Target, the protein component of ribonuclease P from Pseudomonadota: MGDQSPDVDQADHHFRDAYRLRKTDEYSSVFAFKRAIKGRYLIVHFRPNGGDTARLGVVVAKKLARRAVERNRIKRVVREGFRLQRGTLPALDMIVRLHRPLKDATRTSVHEDLSGLLRRLPG

Starting minibinder: MRIFRVFLLYNDGSVKEFRMTRSEVRKLRRELKKRPDADVLVFDERDGTPKGFDSSGESIEIDR

Predicted structure:
Amino acid sequence: MGDQSPDVDQADHHFRDAYRLRKTDEYSSVFAFKRAIKGRYLIVHFRPNGGDTARLGVVVAKKLARRAVERNRIKRVVREGFRLQRGTLPALDMIVRLHRPLKDATRTSVHEDLSGLLRRLPG
Amino acid sequence: MRIFRVFLLYNDGSVKEFRMTRSEVRKLRRELKKRPDADVLVFDERDGTPKGFDSSGESIEIDR
């Protein structure tokens, strides 16, 4: 019996892991490229990766989201937004980070911020 | 003597890169508390584990 939900139909656990930045040099390489675009809440740092698919890293400073539940929520919103657009994204390694607190933000406004940023990536 | 690769990440998206000793990183962490407009990531080429701290001295969470 197939267990299909919208979140996992084409992106099983193996696909999710394949699209994550993991290694120290993968993170440092993106920051060293020094290219970024800034939205209302988020900044996307990026670098061409020479491959065929986009990959995602997420960084959250505790000063901007002091509760672990809040940080996990931010990571989840960012991962879902990336996952939904992954098939149309250019082959960039990207790191998404928060640059201001979310005290006046809704989940929808953060999602829209990310979506706008992802459409602005060079490609 | 260990040398760390250090990135200052500013709220406007700009990034500055330095190479620092451990004592220089400790000094930077103290001085960063006076400059709330930046976060710091420290990469140890030998360890492979990125670490970071924000302007409040708290760690930065990296989703690996």

The site includes a target helix bearing Thr24, Tyr27, Ser28 and Phe31, strand residues Val58 to Val60, and many positive side chains, including Lys62, Lys63, Arg71, Lys75 and Arg97. All structures and binding changes here are computed, not measured.

## Mutant 1

Q: Does F7L/D39L/I62T favour or disfavour binding, relative to the starting design?

A: It favours predicted binding and becomes the working design. On the binder's strands, Leu7 keeps target Phe31 but loses Ser28 and Ala32, and Leu39 gives up salt bridges to target Lys63 and Arg97. Binder Thr62 stays against target Tyr27 and adds a backbone hydrogen bond to Lys75. These contacts do not readily explain the gain.

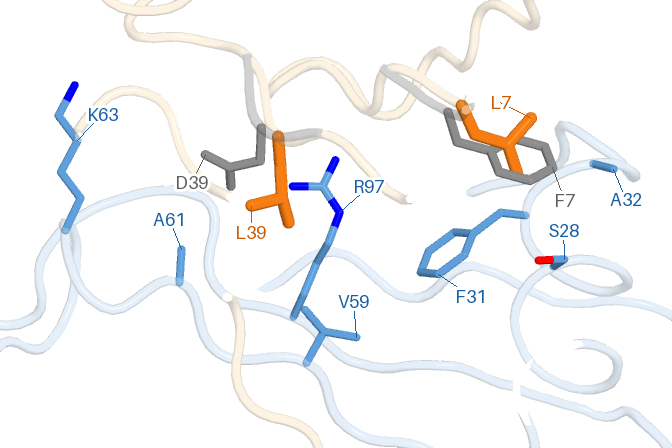
F7L and D39L near target Phe31, Lys63 and Arg97, with old side chains gray, new ones orange and target residues blue. In every panel, a dashed line is a polar contact in that particular model; the description keeps to bonds found in a majority of the models.

## Mutant 2

Q: Does L39E/F43Y/E61L leave affinity intact?

A: No, predicted affinity drops sharply. Binder Glu39 packs against target Ala61 and Lys63, but Tyr43 loses target Ser28, and the binder shifts position. Its Leu61 loses both backbone pairing with target Val60 and salt bridges to Arg71 and Lys75. Disturbed strand pairing may contribute.

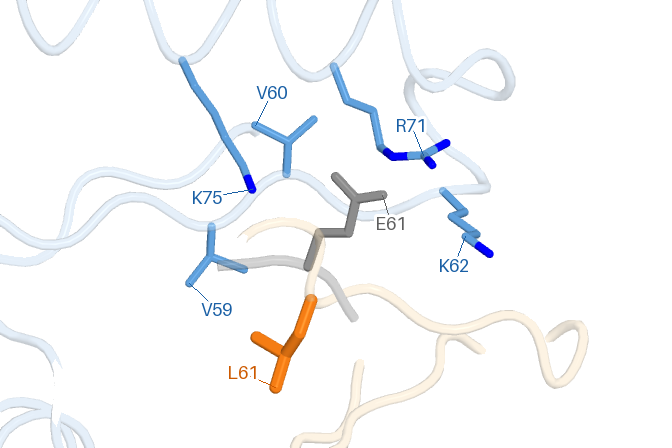
E61L beside target Val60, Arg71 and Lys75.

## Mutant 3

Q: Does N11D/L41M/P50M weaken or strengthen the association?

A: It strengthens the modelled association, and all three mutations carry forward. Binder loop residue Asp11 keeps its backbone bond to target Lys38 but loses His99. On the binder's strands, Met41 only grazes target Phe31, while Met50 covers Thr24 and Tyr27 as proline did. Binder Arg5 and Leu7 gain contact with target Ser28. Added negative charge may suit this basic site, though no mutation is isolated.

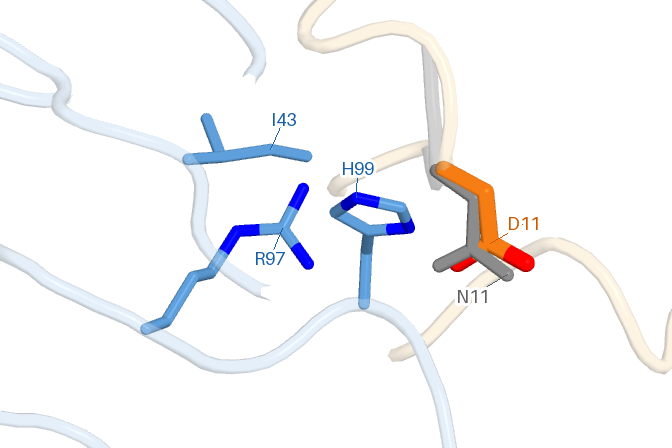
N11D near target Ile43, Arg97 and His99.

## Mutant 4

Q: True or false: with L7I/E58K/S59D, the binder no longer binds as well as the working design.

A: False; it is predicted to bind about as well, and the working design stands. Binder Ile7 preserves packing on target Ser28 and Phe31. In the binder's loop, Lys58 loses the salt bridge to target Arg66 and Asp59 the hydrogen bond to Lys62, suggesting neither is essential.

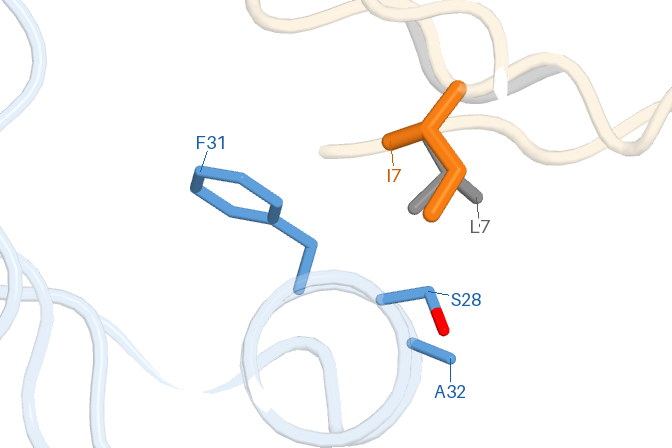
L7I against target Ser28, Phe31 and Ala32.

## Mutant 5

Q: Can R5K/L39I out-bind the working design?

A: No, the prediction is roughly a tie, so neither mutation is kept. Binder Lys5 retains the hydrogen bond to target Ser28 without arginine's packing. Binder Ile39, like leucine, only brushes the target around Ala61 and Arg97.

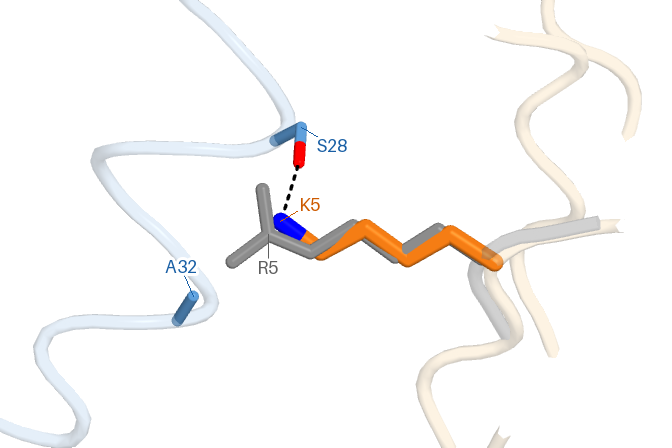
R5K near target Ser28 and Ala32.

## Mutant 6

Q: Does L7F/T62I favour or disfavour binding?

A: It favours computed binding, and this becomes the working design. Both mutations restore starting residues. Binder Phe7 reaches target Ala32 as well as Ser28 and Phe31, while Ile62 adds target Val59 to Tyr27. Binder Met41 now packs against target Phe31, and Glu45 meets Asp25 and Ser28. Fuller hydrophobic coverage may help here, although the opposite swaps were part of mutant 1's gain.

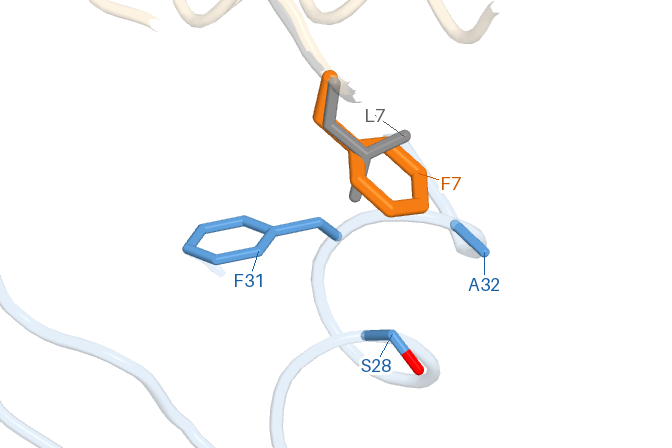
L7F against target Ser28, Phe31 and Ala32.

## Mutant 7

Q: Does L8Q/E45L/S56D leave affinity intact?

A: Yes, predicted affinity is about the same, and nothing carries forward. Binder position 8 has no lasting target contact with either side chain. In the binder's loops, Leu45 trades a hydrogen bond to target Ser28 for packing on Thr24, and Asp56 gains a salt bridge to target Arg66.

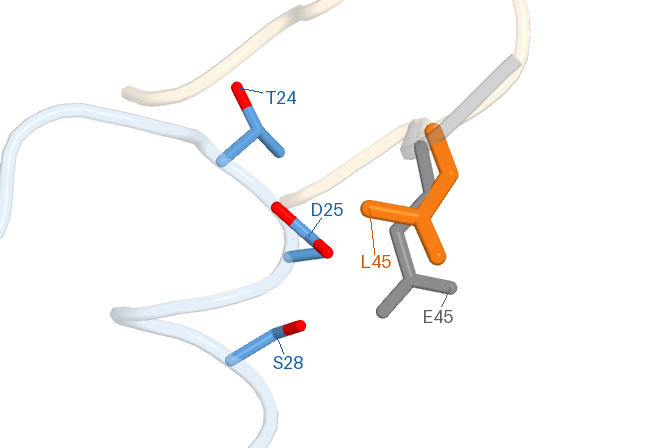
E45L beside target Thr24, Asp25 and Ser28.

## Mutant 8

Q: Does M41D/E45N weaken or strengthen the association?

A: It greatly weakens the modelled association. Binder Asp41 scarcely reaches target Phe31, and Asn45 loses target Asp25 and Ser28. Since binder position 45 accepted leucine, the likelier cause is a charge replacing methionine beside the target's aromatic ring.

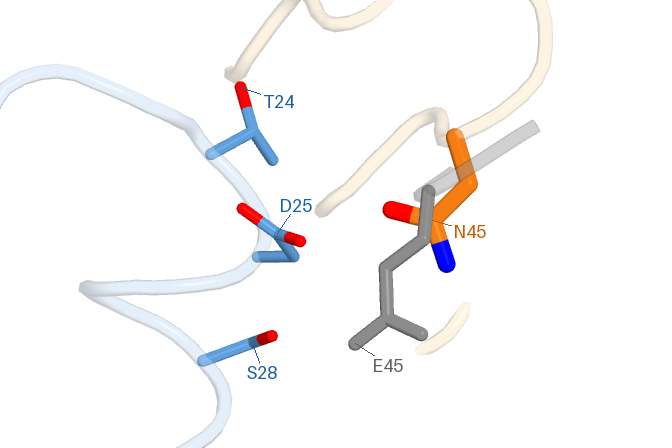
E45N near target Thr24, Asp25 and Ser28.

## Mutant 9

Q: True or false: with D11M/S59M/I62W, the binder no longer binds as well as the working design.

A: True, it is predicted to bind less well. Binder Met11 keeps target Lys38 and His99, Trp62 keeps target Tyr27 and Val59, and Met59 loses the hydrogen bond to target Lys62. That bond seemed dispensable in mutant 4, so tryptophan's bulk or the lost negative charge may matter more.

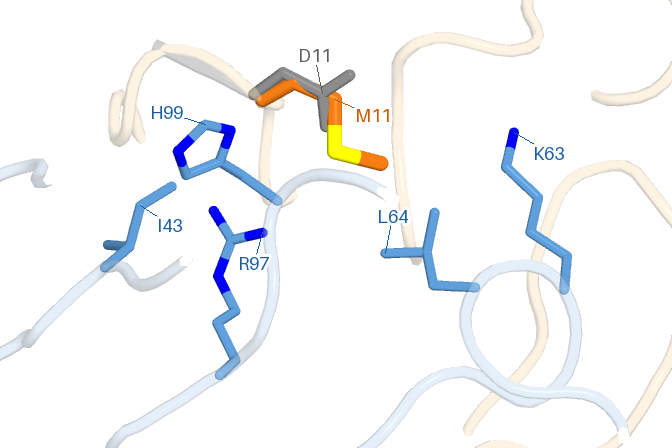
D11M near target Ile43, Arg97 and His99.

## Mutant 10

Q: Can D11N/L39D out-bind the working design?

A: No, it roughly ties in the prediction and is not adopted. Binder Asp39 regains salt bridges to target Lys63 and Arg97, while Asn11 keeps target Lys38 but loses His99. Binder Asp63 loses its salt bridge to target Arg20, so gains and losses may cancel.

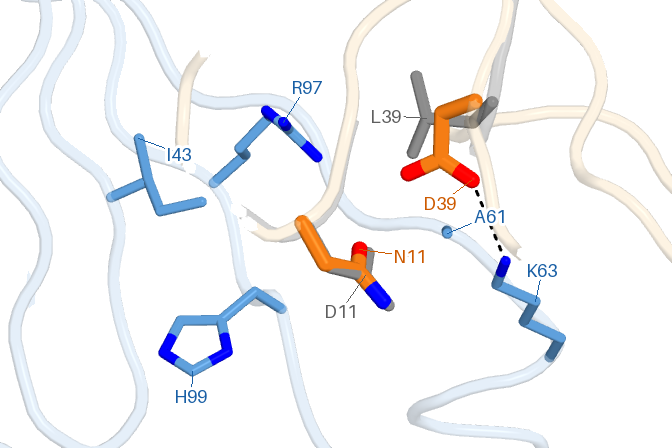
D11N and L39D near target Lys63, Arg97 and His99.

## Mutant 11

Q: Does E17V/D54A/R64Q favour or disfavour binding?

A: It disfavours predicted binding. Binder Val17 cannot form glutamate's salt bridge to target Lys34, and loop residue Ala54 cannot hydrogen-bond to the backbone of target Lys62 and Lys63. The binder's terminal Gln64 adds a bond to the backbone of target Arg22, apparently too little to compensate.

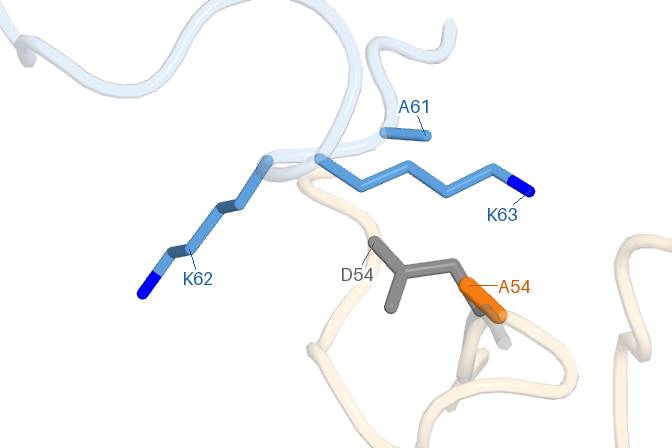
D54A beside target Ala61, Lys62 and Lys63.

## Mutant 12

Q: Does F7M/M41Y/E58I leave affinity intact?

A: No, computed affinity falls steeply. Binder Met7 loses target Ser28, Tyr41 adds target Val59 to Phe31, and Ile58 hardly meets target Lys62. Binder positions 7 and 58 have tolerated other residues, so crowding by tyrosine near target Phe31 is one possible cause.

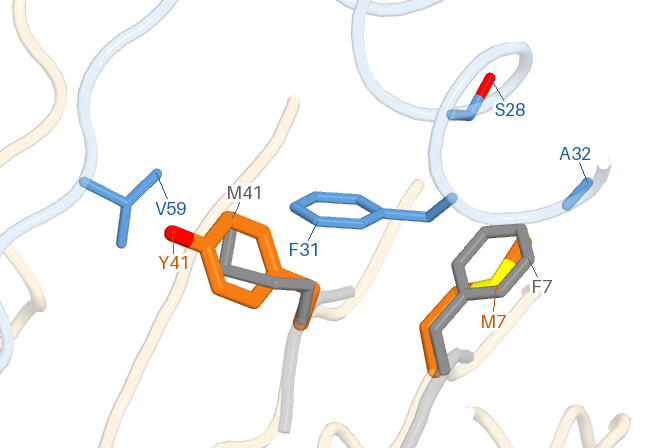
F7M and M41Y around target Phe31, Ala32 and Val59.

## Mutant 13

Q: Does V15I/E58N/E61V weaken or strengthen the association?

A: It does neither in the model, and the working design stays. Binder Ile15 adds target Phe31 and His45, and Asn58 remains against target Lys62. Binder Val61 loses salt bridges to target Arg71 and Lys75 but, unlike leucine in mutant 2, keeps backbone pairing with Val60. Valine suits strands, and the pairing may matter more than the charge.

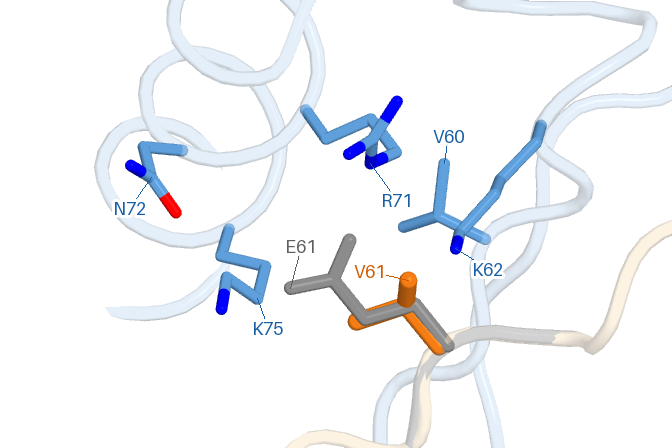
E61V beside target Val60, Arg71 and Lys75.

## Mutant 14

Q: True or false: with F7H/D54E, the binder no longer binds as well as the working design.

A: True, predicted binding is weaker. The more polar binder His7 keeps target Phe31 but loses Ser28 and Ala32. Binder Glu54 preserves the bonds to the backbone of target Lys62 and Lys63, so histidine is the likelier cause, though the longer acid could also strain its loop.

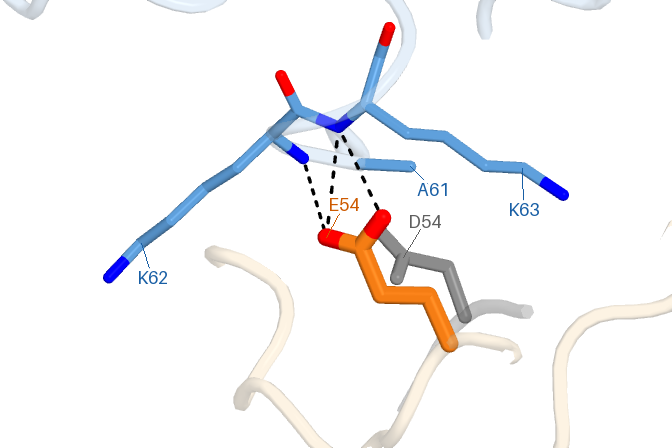
D54E beside target Ala61, Lys62 and Lys63.

## Mutant 15

Q: Can D11N/T49F/S56D out-bind the working design?

A: No, the computed result is about even, and nothing is kept. Binder Asn11 adds a hydrogen bond to the backbone of target His99, and Phe49, like threonine, only skims target Thr24. Binder Asp56 again forms a salt bridge with target Arg66, with no net benefit.

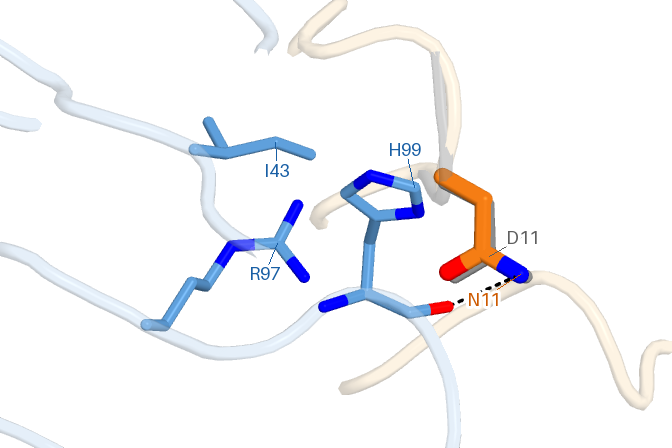
D11N near target Ile43, Arg97 and His99.

## Mutant 16

Q: Does L9F/E17R/F43L favour or disfavour binding?

A: It strongly disfavours predicted binding. On the binder's strands, Phe9 trades target Arg97 for His45, Arg17 replaces the salt bridge to target Lys34 with a like charge, and Leu43 no longer reaches target Phe31. Charge repulsion and poorer packing could both contribute.

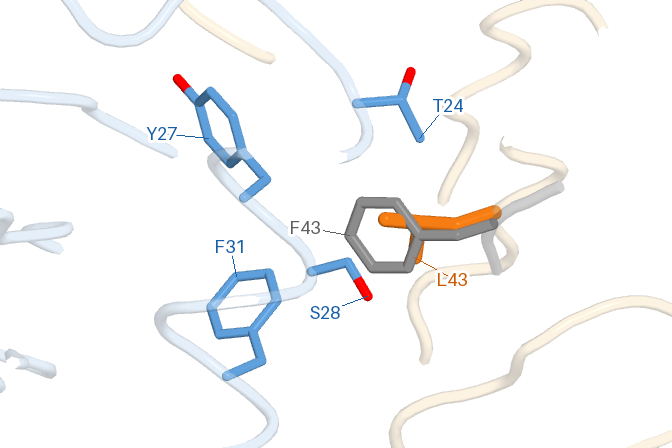
F43L against target Thr24, Tyr27, Ser28 and Phe31.

## The resulting design

The best design overall is mutant 6, which carries N11D/D39L/L41M/P50M relative to the start. It is predicted to bind far better, with a confidently modelled interface.

Its sequence: MRIFRVFLLYDDGSVKEFRMTRSEVRKLRRELKKRPDALVMVFDERDGTMKGFDSSGESIEIDR

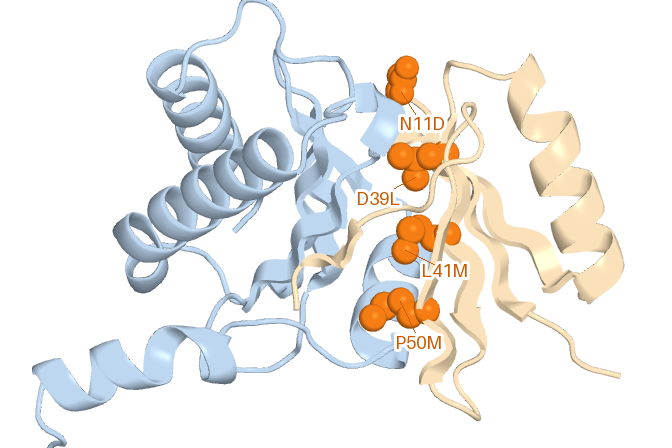
The whole final complex, with the target pale blue, the binder pale orange and side chains that differ from the start as orange spheres.

## What the target wants

Since mutations came in groups, preferences at single positions are inferences. The predictions favour hydrophobic cover over target Tyr27 and Phe31, supplied by binder Phe7, Leu9, Met41, Phe43, Met50 and Ile62. They also favour backbone pairing of binder residues 61 and 63 with target Val60 and Val58. Acidic side chains appear useful at binder Glu17, facing target Lys34, and Asp54, bonding to the backbone of target Lys62 and Lys63.

Binder positions 39, 56 and 58 accept varied side chains, and extra salt bridges bring no reliable predicted gain. The predictions argue against charge or a bulky ring at binder position 41, replacing its Phe43, a positive charge at 17, and changes that break the strand pairing.